# Mutating an antibody Fv against an actinomycete DUF2218 domain-containing protein

Target sequence: MSDERSSTASVSTTSPERYAKQLAAHLGRRAQVRQIDGDTEITFDEGACLLQPGDNVLHLRASSRDEDGLAIVKDVVGRHLERFGQRHELRVDWHDE

Starting Fv: VH: DVQLQESGPSLVKPSQTLSLTCSVTGDTVASKGWSWIRKFPGNRLEYMGYVSKFGKADYNPSLKSRISITRDTSKNQYYLDLNSVTTEDTATYYCANHLLRYWGQGTLVTVSA VL: DIVLTQSPATLSVTPGNSVSLSCRASQSVGSLLHWYQQKSHESPRLLIKFISELMSGIPSRFSGSGSGTDFTLSINSVETEDFGMYFCQQPLDYPTTFGGGTKLEIK

The two are predicted to dock like this:
């Protein structure tokens, strides 16, 4: 039985690398940021989020050992991304796994 | 079964550094994040900052680098240092876990000449 | 900073009556809105997490509701043990902030 819970979102954007860098810069004051072959991993005390730039898409994978942590990671990452992309009406729709 | 206990002086003179210790039992300081919060006279709460499980500190900008939060994982303790205090720093200081679910009992620190 | 504005500042109530406490955020906090109770000479106690989820051991007369920027803590049939301070808190954005509090006192 896995202790990890996860949720994913795919955010359509022509600037996936830019948003990943912007999230990392903003959230890096409260989290640990690590770069992995063009992907960005942001690790919070509550869990982690992997940011994977793709072709006109930013893929997000949030994970945590408990449901409260997962909810925090999803909202912190998702709401900040929506705020950064407000001009382009970015939406982050999470799908729990 | 997690318990937190603040310790340190109850009276500090203006311009000095306020230094507090939080002792943690029932959990390990190294594996979690830990916070400091204060309550002013008049019941206003202020989140001061925390130290993450990675040892990285994150501070309320209102404290303008006067604050330092550090830890000693071998003693299972973490610390608050607040520099250059004034009477406006008089408050009850609490330690708490990162989710603010477990709180210490609080310690009143008065800043007075 | 996300400002949380609580109203009223003081709420006087006769035990047995029901009350509602308001918390309004200066911008959306998603689901990240928690409620704390603090009685005299005690530390704050988490009552409700994520808008509406009661913590274990909290009486069912407490409930939370709201979304976006407008949130409510309700106490059905207030008991004498309920008097004290109530704070909302958001951990979404840095720095984490609390509301100014509502004092619940006996009428």
């Amino acid at each position: 039985m896995s202790d990890e819970r996860s949720s994913t979102a795919s955010v359509s954007t022509t600037s996936p690398e830019r948003y990943a860098k912007q999230l990392a810069a903003h959230l890096g004051r409260r989290a640990q940021v690590r770069q992995i072959d063009g992907d960005t991993e942001i690790t919070f005390d509550e869990g982690a989020c992997l940011l994977q730039p793709g072709d006109n898409v930013l893929h997000l994978r949030a994970s945590s050992r408990d449901e409260d942590g997962l909810a925090i990671v999803k909202d912190v990452v998702g709401r900040h991304l929506e705020r950064f992309g407000q001009r382009h009406e970015l939406r982050v729709d999470w799908h729990d796994e | 079964d997690v318990q937190l206990q603040e310790s340190g002086p109850s009276l500090v003179k203006p311009s000095q550094t306020l230094s507090l210790t939080c002792s943690v039992t029932g959990d390990t300081v190294a594996s979690k994040g830990w916070s400091w919060i204060r309550k002013f006279p008049g019941n206003r709460l202020e989140y001061m900052g925390y130290v993450s499980k990675f040892g990285k500190a994150d501070y309320n900008p209102s404290l303008k680098s006067r604050i330092s939060i550090t830890r000693d994982t071998s003693k299972n303790q973490y610390y608050l240092d607040l520099n250059s205090v004034t009477t406006e720093d008089t408050a009850t200081y609490y330690c708490a876990n990162h989710l603010l679910r477990y709180w210490g009992q609080g310690t009143l620190v008065t800043v007075s000449a | 900073d996300i400002v949380l504005t609580q109203s009223p500042a003081t709420l006087s109530v006769t035990p047995g009556n029901s009350v509602s406490l308001s918390c309004r955020a200066s911008q959306s906090v998603g689901s990240l809105l928690h409620w704390y109770q603090q009685k005299s000479h005690e530390s704050p106690r988490l009552l409700i997490k994520f808008i509406s989820e009661l913590m274990s051991g909290i009486p069912s007369r407490f409930s939370g509701s709201g979304s976006g920027t407008d949130f409510t803590l309700s106490i059905n049939s207030v008991e004498t043990e309920d008097f004290g301070m109530y704070f909302c808190q958001q951990p979404l954005d840095y720095p984490t902030t609390f509301g100014g509090g509502t004092k619940l006192e006996i009428k």

The site on this DUF2218 domain-containing protein has two main parts. The heavy chain meets Gly28 to Gln32 and a strand and loop running from Thr43 to Glu46. The light chain lies along a helical face that is acidic at Asp68 and Asp75, nonpolar at Ala71, Ile72 and Val76, and more basic at Arg79, His80 and Arg83.

Antibody residues carry the prefix H: or L: and are numbered sequentially along each chain, while target residues have no prefix. Each trial is built on and compared with the template, the best design so far. All structures and binding changes here are computed predictions, not observations.

## Trial 1: H:G33A

In CDR-H1, H:Gly33 only grazes Asp45. With alanine there, computed binding goes down. The added methyl rests on Asp45 and H:Arg101 reaches Asp68, but H:Lys56 loses its hydrogen bonds to the Gly28 and Ala31 backbone, and H:His98 leaves Asp45. Even a small side chain seems to displace neighboring contacts.

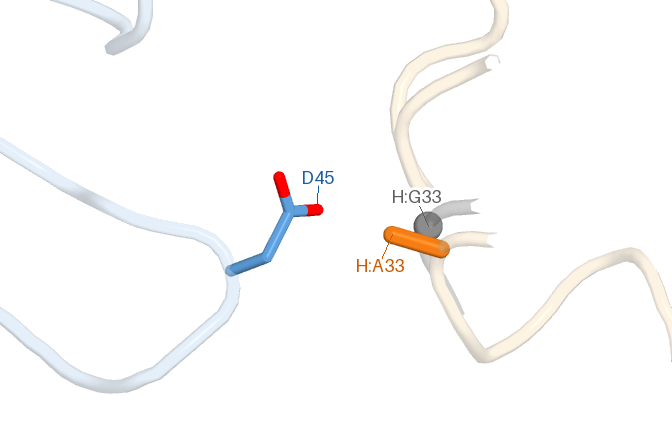
H:G33A beside Asp45, with the old side chain in gray, the new one in orange and target residues in blue. The close-ups each come from a single predicted structure, whose polar contacts are dashed; only those that persist from model to model count as bonds in the text.

## Trial 2: L:G30P

L:Gly30, in CDR-L1, sits at the edge of Asp75 and Arg79. Predicted affinity decreases sharply with proline. The ring makes no more contact than glycine did, and the L:Ser28 backbone even gains a hydrogen bond to Arg79. The contacts do not explain the loss, though the loop may need a shape that favors glycine.

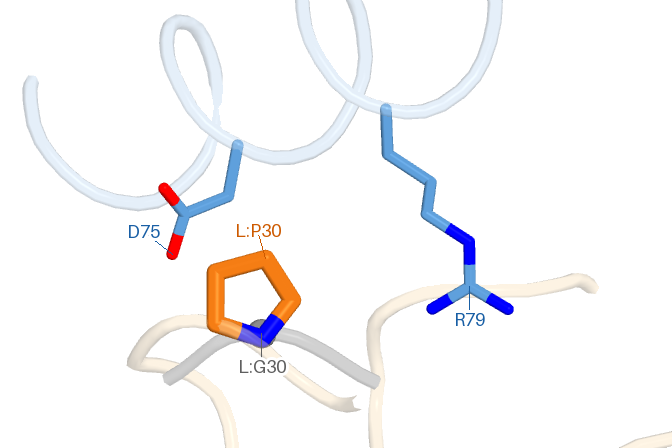
L:G30P near Asp75 and Arg79.

## Trial 3: L:G30H+L:S31R

This trial changes L:Gly30 together with L:Ser31, which hydrogen-bonds to Asp75 through both backbone and side chain. The variant is expected to be a much weaker binder. L:His30 lies against Asp75 and hydrogen-bonds to it, but L:Arg31 loses the serine's bonds and comes near the similarly charged Lys74. Those changes, the removal of glycine, or both could be responsible.

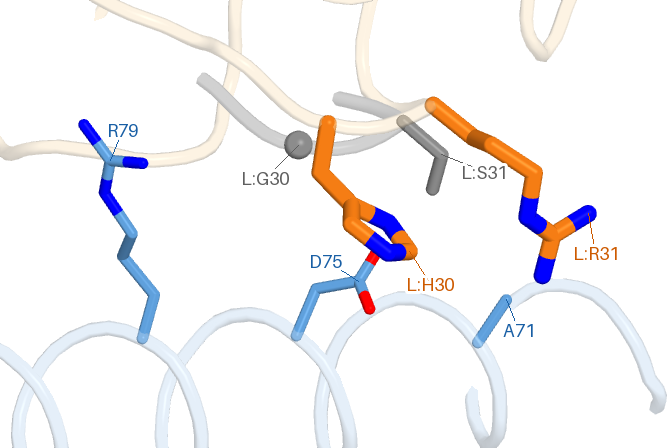
L:G30H+L:S31R with Ala71, Asp75 and Arg79.

## Trial 4: L:L32W

L:Leu32 of CDR-L1 nestles against Ile72 and Asp75. Tryptophan sends computed binding far down. The variant has no reliably predicted placement on the target, so its contacts are unknown. The indole may simply be too large for the space against the helix.

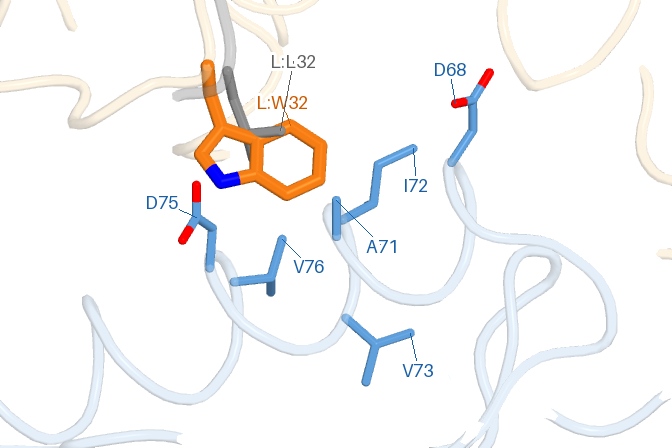
L:L32W laid onto the template's pose, with Ile72, Asp75, Val76 and nearby helix residues.

## Trial 5: L:S31K+L:Y94F

L:Ser31 hydrogen-bonds to Asp75, while L:Tyr94 in CDR-L3 only brushes Arg29 and Arg30. Predicted affinity increases, and both mutations enter the template. L:Lys31 keeps the backbone bond to Asp75 without forming a salt bridge, and L:Phe94 settles against Arg30. Removing the hydroxyl may let the ring approach the arginine more closely, but neither mutation is tested alone.

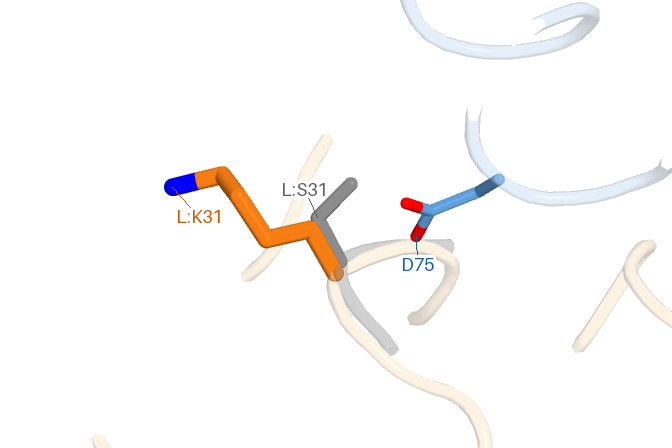
L:S31K next to Asp75.

## Trial 6: H:G33Y+H:K56M

H:Gly33 is marginally in contact with Asp45, and H:Lys56 in CDR-H2 donates a hydrogen bond to the Ala31 backbone. Together, the mutations bring a large decrease in predicted affinity. H:Tyr33 presses on Phe44 and Asp45 and bonds to the latter through its backbone, while H:Lys53 loses Asp45. H:Met56 cannot replace the lysine's bond and only skims Gln32. New backbone bonds to Arg29 and Arg30 do not compensate. As in trial 1, crowding at H:33 is plausible, although the lost lysine may also matter.

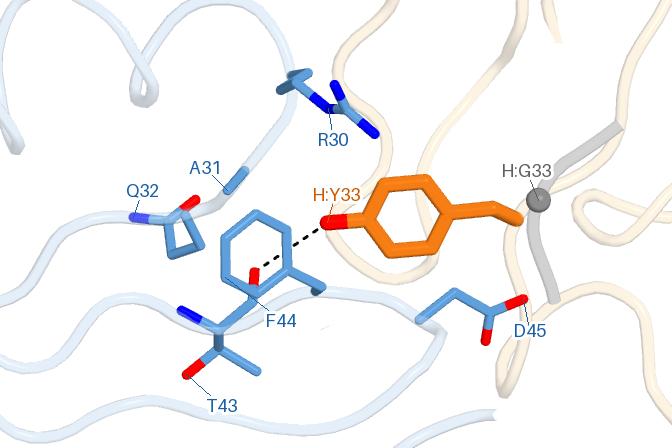
H:G33Y with Phe44, Asp45 and neighboring target residues.

## Trial 7: H:H98L

In CDR-H3, H:His98 lies against Asp45 and Glu46. The leucine variant is expected to be a weaker binder. It retains Asp45 but loses Glu46, despite a new bond from the H:Gly33 backbone to Asp45. A polar imidazole probably suits this acidic pair better than a hydrocarbon does.

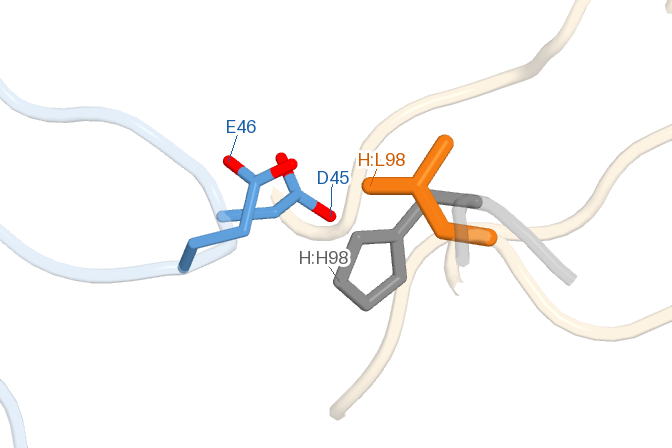
H:H98L beside Asp45 and Glu46.

## Trial 8: H:F54W+L:F94Y

H:Phe54 of CDR-H2 covers Gln32 and Thr43, and L:Phe94 leans on Arg30. Computed binding goes down for this pair. H:Trp54 extends to Phe44 and the L:Leu92 backbone bonds to Arg30, but the restored L:Tyr94 largely withdraws from that arginine. This fits a preference for phenylalanine at L:94, without excluding a cost from the tryptophan.

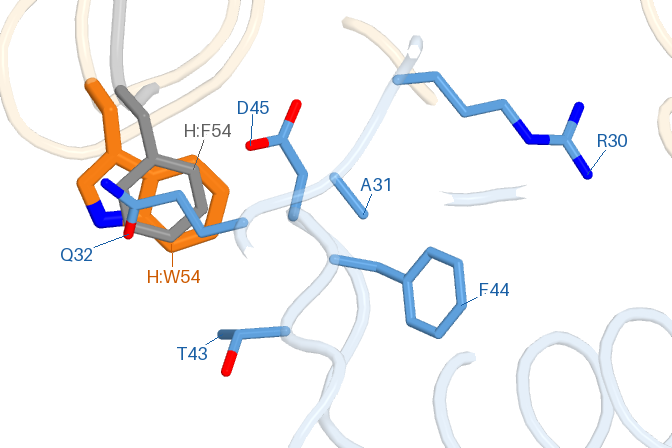
H:F54W with Gln32, Thr43, Phe44 and their neighbors.

## Trial 9: H:R101G+L:F50H

In the template, H:Arg101 of CDR-H3 forms a salt bridge with Asp68, and L:Phe50 of CDR-L2 spans Asp68, Ala71 and Ile72. The result is expected to be a far weaker binder. H:Gly101 makes no lasting contact, L:His50 reaches only Asp68, and L:Lys31 loses its backbone bond to Asp75. Both an ionic contact and nonpolar coverage of the helix disappear, and their costs cannot be separated.

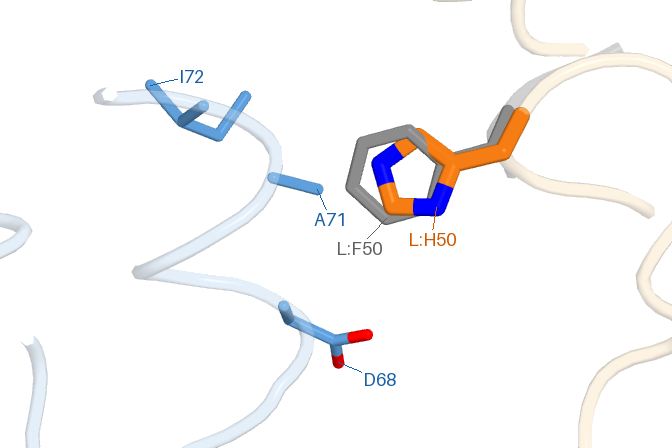
L:F50H facing Asp68, Ala71 and Ile72.

## Trial 10: L:D93S

L:Asp93, in CDR-L3, hydrogen-bonds to His80 and pairs with the charge of Arg83. With serine, predicted affinity decreases. The neutral side chain holds neither partner, suggesting that the carboxylate matters at this basic end of the helix.

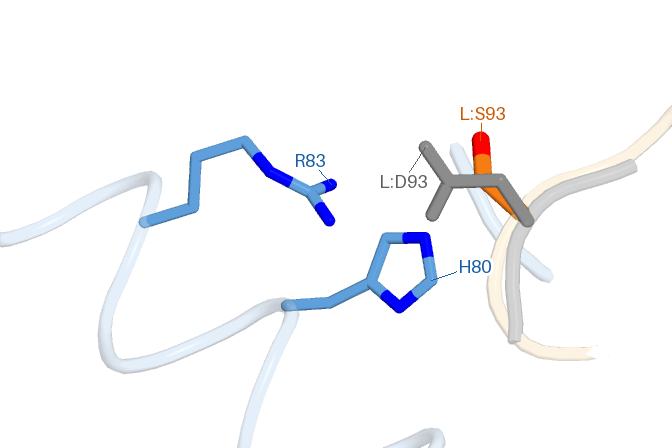
L:D93S near His80 and Arg83.

## Trial 11: H:Y50R+H:R101Y

H:Tyr50 in CDR-H2 rests on Arg30, and H:Arg101 is salt-bridged to Asp68. Computed binding goes up, so the template takes both mutations. H:Arg50 hydrogen-bonds to the Arg30 backbone and lies against Asp45, forming a salt bridge. H:Tyr101 both contacts Asp68 and hydrogen-bonds to it. The L:Leu92 backbone also bonds to Arg30, while H:Lys53 releases Asp45. The gain may come from linking Arg30 and Asp45 while keeping Asp68 engaged, but it belongs to the pair.

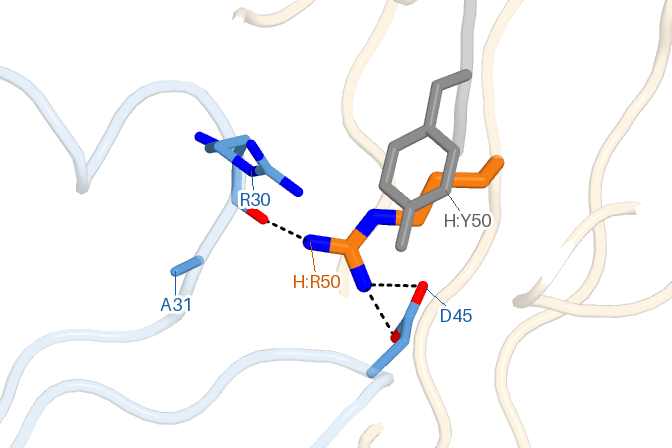
H:Y50R with Arg30, Ala31 and Asp45.

## Trial 12: H:D58Y

H:Asp58 of CDR-H2 sits against Arg29 and Arg30. The tyrosine variant is expected to be a stronger binder and becomes the template. Its ring covers both arginines and reaches Ala31. H:Lys53 regains Asp45, while H:Arg50 sits less closely against that residue but keeps the salt bridge. The aspartate formed no salt bridge, so a broad aromatic surface may make better use of the long arginine side chains.

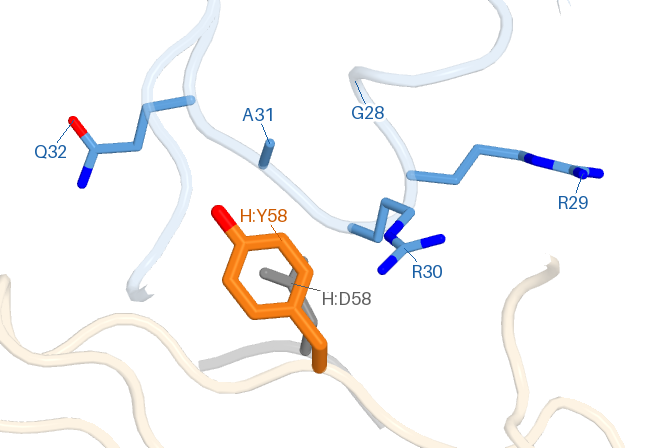
H:D58Y along Gly28 to Gln32, including Arg29 and Arg30.

## Trial 13: H:S52K+H:Y101F

H:Ser52 in CDR-H2 scarcely reaches Asp45, whereas H:Tyr101 lies on Asp68 and hydrogen-bonds to it. Predicted affinity decreases steeply. H:Lys52 gains a salt bridge with Asp45 and a bond to the Thr43 backbone, but H:Lys53 loses Asp45, H:Phe54 loses Thr43, and H:Arg50 comes near the positive charge of Arg30. Lacking the hydroxyl, H:Phe101 all but leaves Asp68. Either crowding in CDR-H2 or the missing hydroxyl could account for the drop.

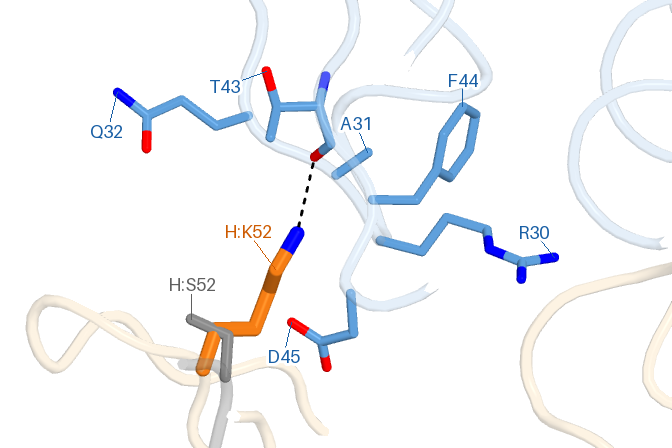
H:S52K with Thr43, Asp45 and surrounding target residues.

## Trial 14: H:Y58D+L:P91G

H:Tyr58 covers Arg29, Arg30 and Ala31, and L:Pro91 in CDR-L3 lightly touches Arg30 and Val76. Computed binding stays about the same, and the template is retained. Both new residues make only faint contact. The H:Arg50 salt bridge and the close fit of H:Tyr101 on Asp68 are lost, while hydrogen bonds form from H:Gly33 and H:Lys53 to Asp45 and from H:His98 to Glu46. Given trial 12, the glycine may offset the loss of tyrosine by letting the interface resettle.

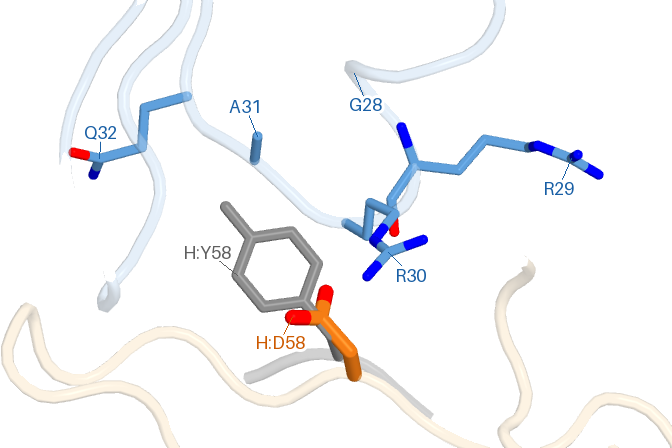
H:Y58D beside Arg29, Arg30 and Ala31.

## Trial 15: L:K31Q

L:Lys31 bonds to Asp75 through its backbone. Glutamine leaves predicted affinity essentially unchanged, and the template keeps lysine. The backbone bond persists, and H:Lys53 adds a bond to the Asp45 backbone. A positive charge at L:31 therefore seems unnecessary.

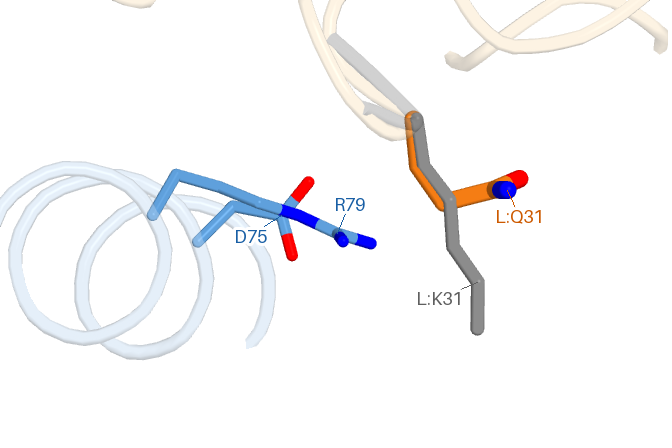
L:K31Q near Asp75 and Arg79.

## Trial 16: L:L32A

L:Leu32 fits against Ile72 and Asp75. With alanine, computed binding goes down markedly. The methyl misses Ile72 and hardly reaches Asp75, and L:Lys31 loses its backbone bond, although L:Pro91 moves onto Ile72. Taken with trial 4, this suggests a space sized for a medium hydrophobic side chain.

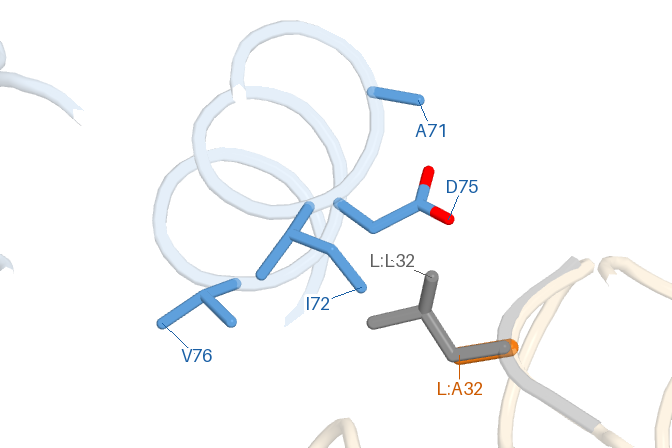
L:L32A facing Ala71, Ile72, Asp75 and Val76.

## The resulting design

The best design is the template from trial 12, carrying H:Y50R+H:D58Y+H:R101Y+L:S31K+L:Y94F. It is expected to be a much stronger binder than the starting Fv, and its interface is predicted with confidence.

Final Fv: VH: DVQLQESGPSLVKPSQTLSLTCSVTGDTVASKGWSWIRKFPGNRLEYMGRVSKFGKAYYNPSLKSRISITRDTSKNQYYLDLNSVTTEDTATYYCANHLLYYWGQGTLVTVSA VL: DIVLTQSPATLSVTPGNSVSLSCRASQSVGKLLHWYQQKSHESPRLLIKFISELMSGIPSRFSGSGSGTDFTLSINSVETEDFGMYFCQQPLDFPTTFGGGTKLEIK

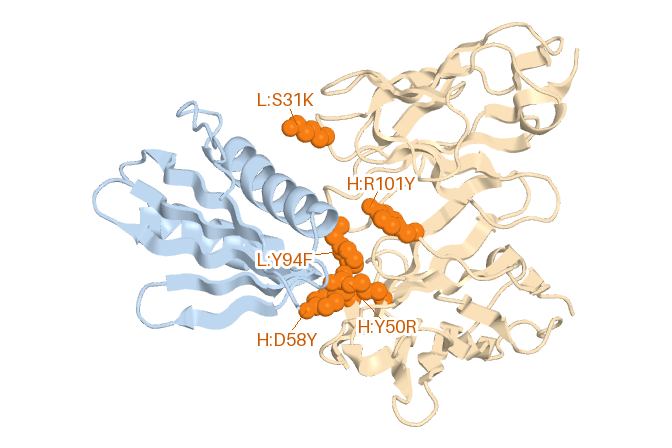
The whole final complex, with the target in pale blue, the binder in pale orange and side chains that differ from the start as orange spheres.

## What the target wants from a binder

Around Arg29 and Arg30, the predictions favor aromatic rings: tyrosine at H:58 and probably phenylalanine at L:94. At Asp45 and Glu46 they favor basic or polar partners, with histidine at H:98 and arginine at H:50. That arginine is supported only in combination with H:Tyr101, whose hydroxyl engages Asp68.

Along the helix, the favored design covers Ile72 with leucine at L:32 and phenylalanine at L:50, and offers a carboxylate at L:93 to His80 and Arg83. At L:31, lysine and glutamine serve equally well, both keeping the backbone bond to Asp75.

The predictions argue against replacing the glycines at H:33 and L:30, greatly enlarging or shrinking L:32, and removing polar or charged partners from Asp68, Glu46 or Arg83. An added contact is no guarantee of higher computed binding, especially around Asp45, where new side chains often appear to displace existing ones.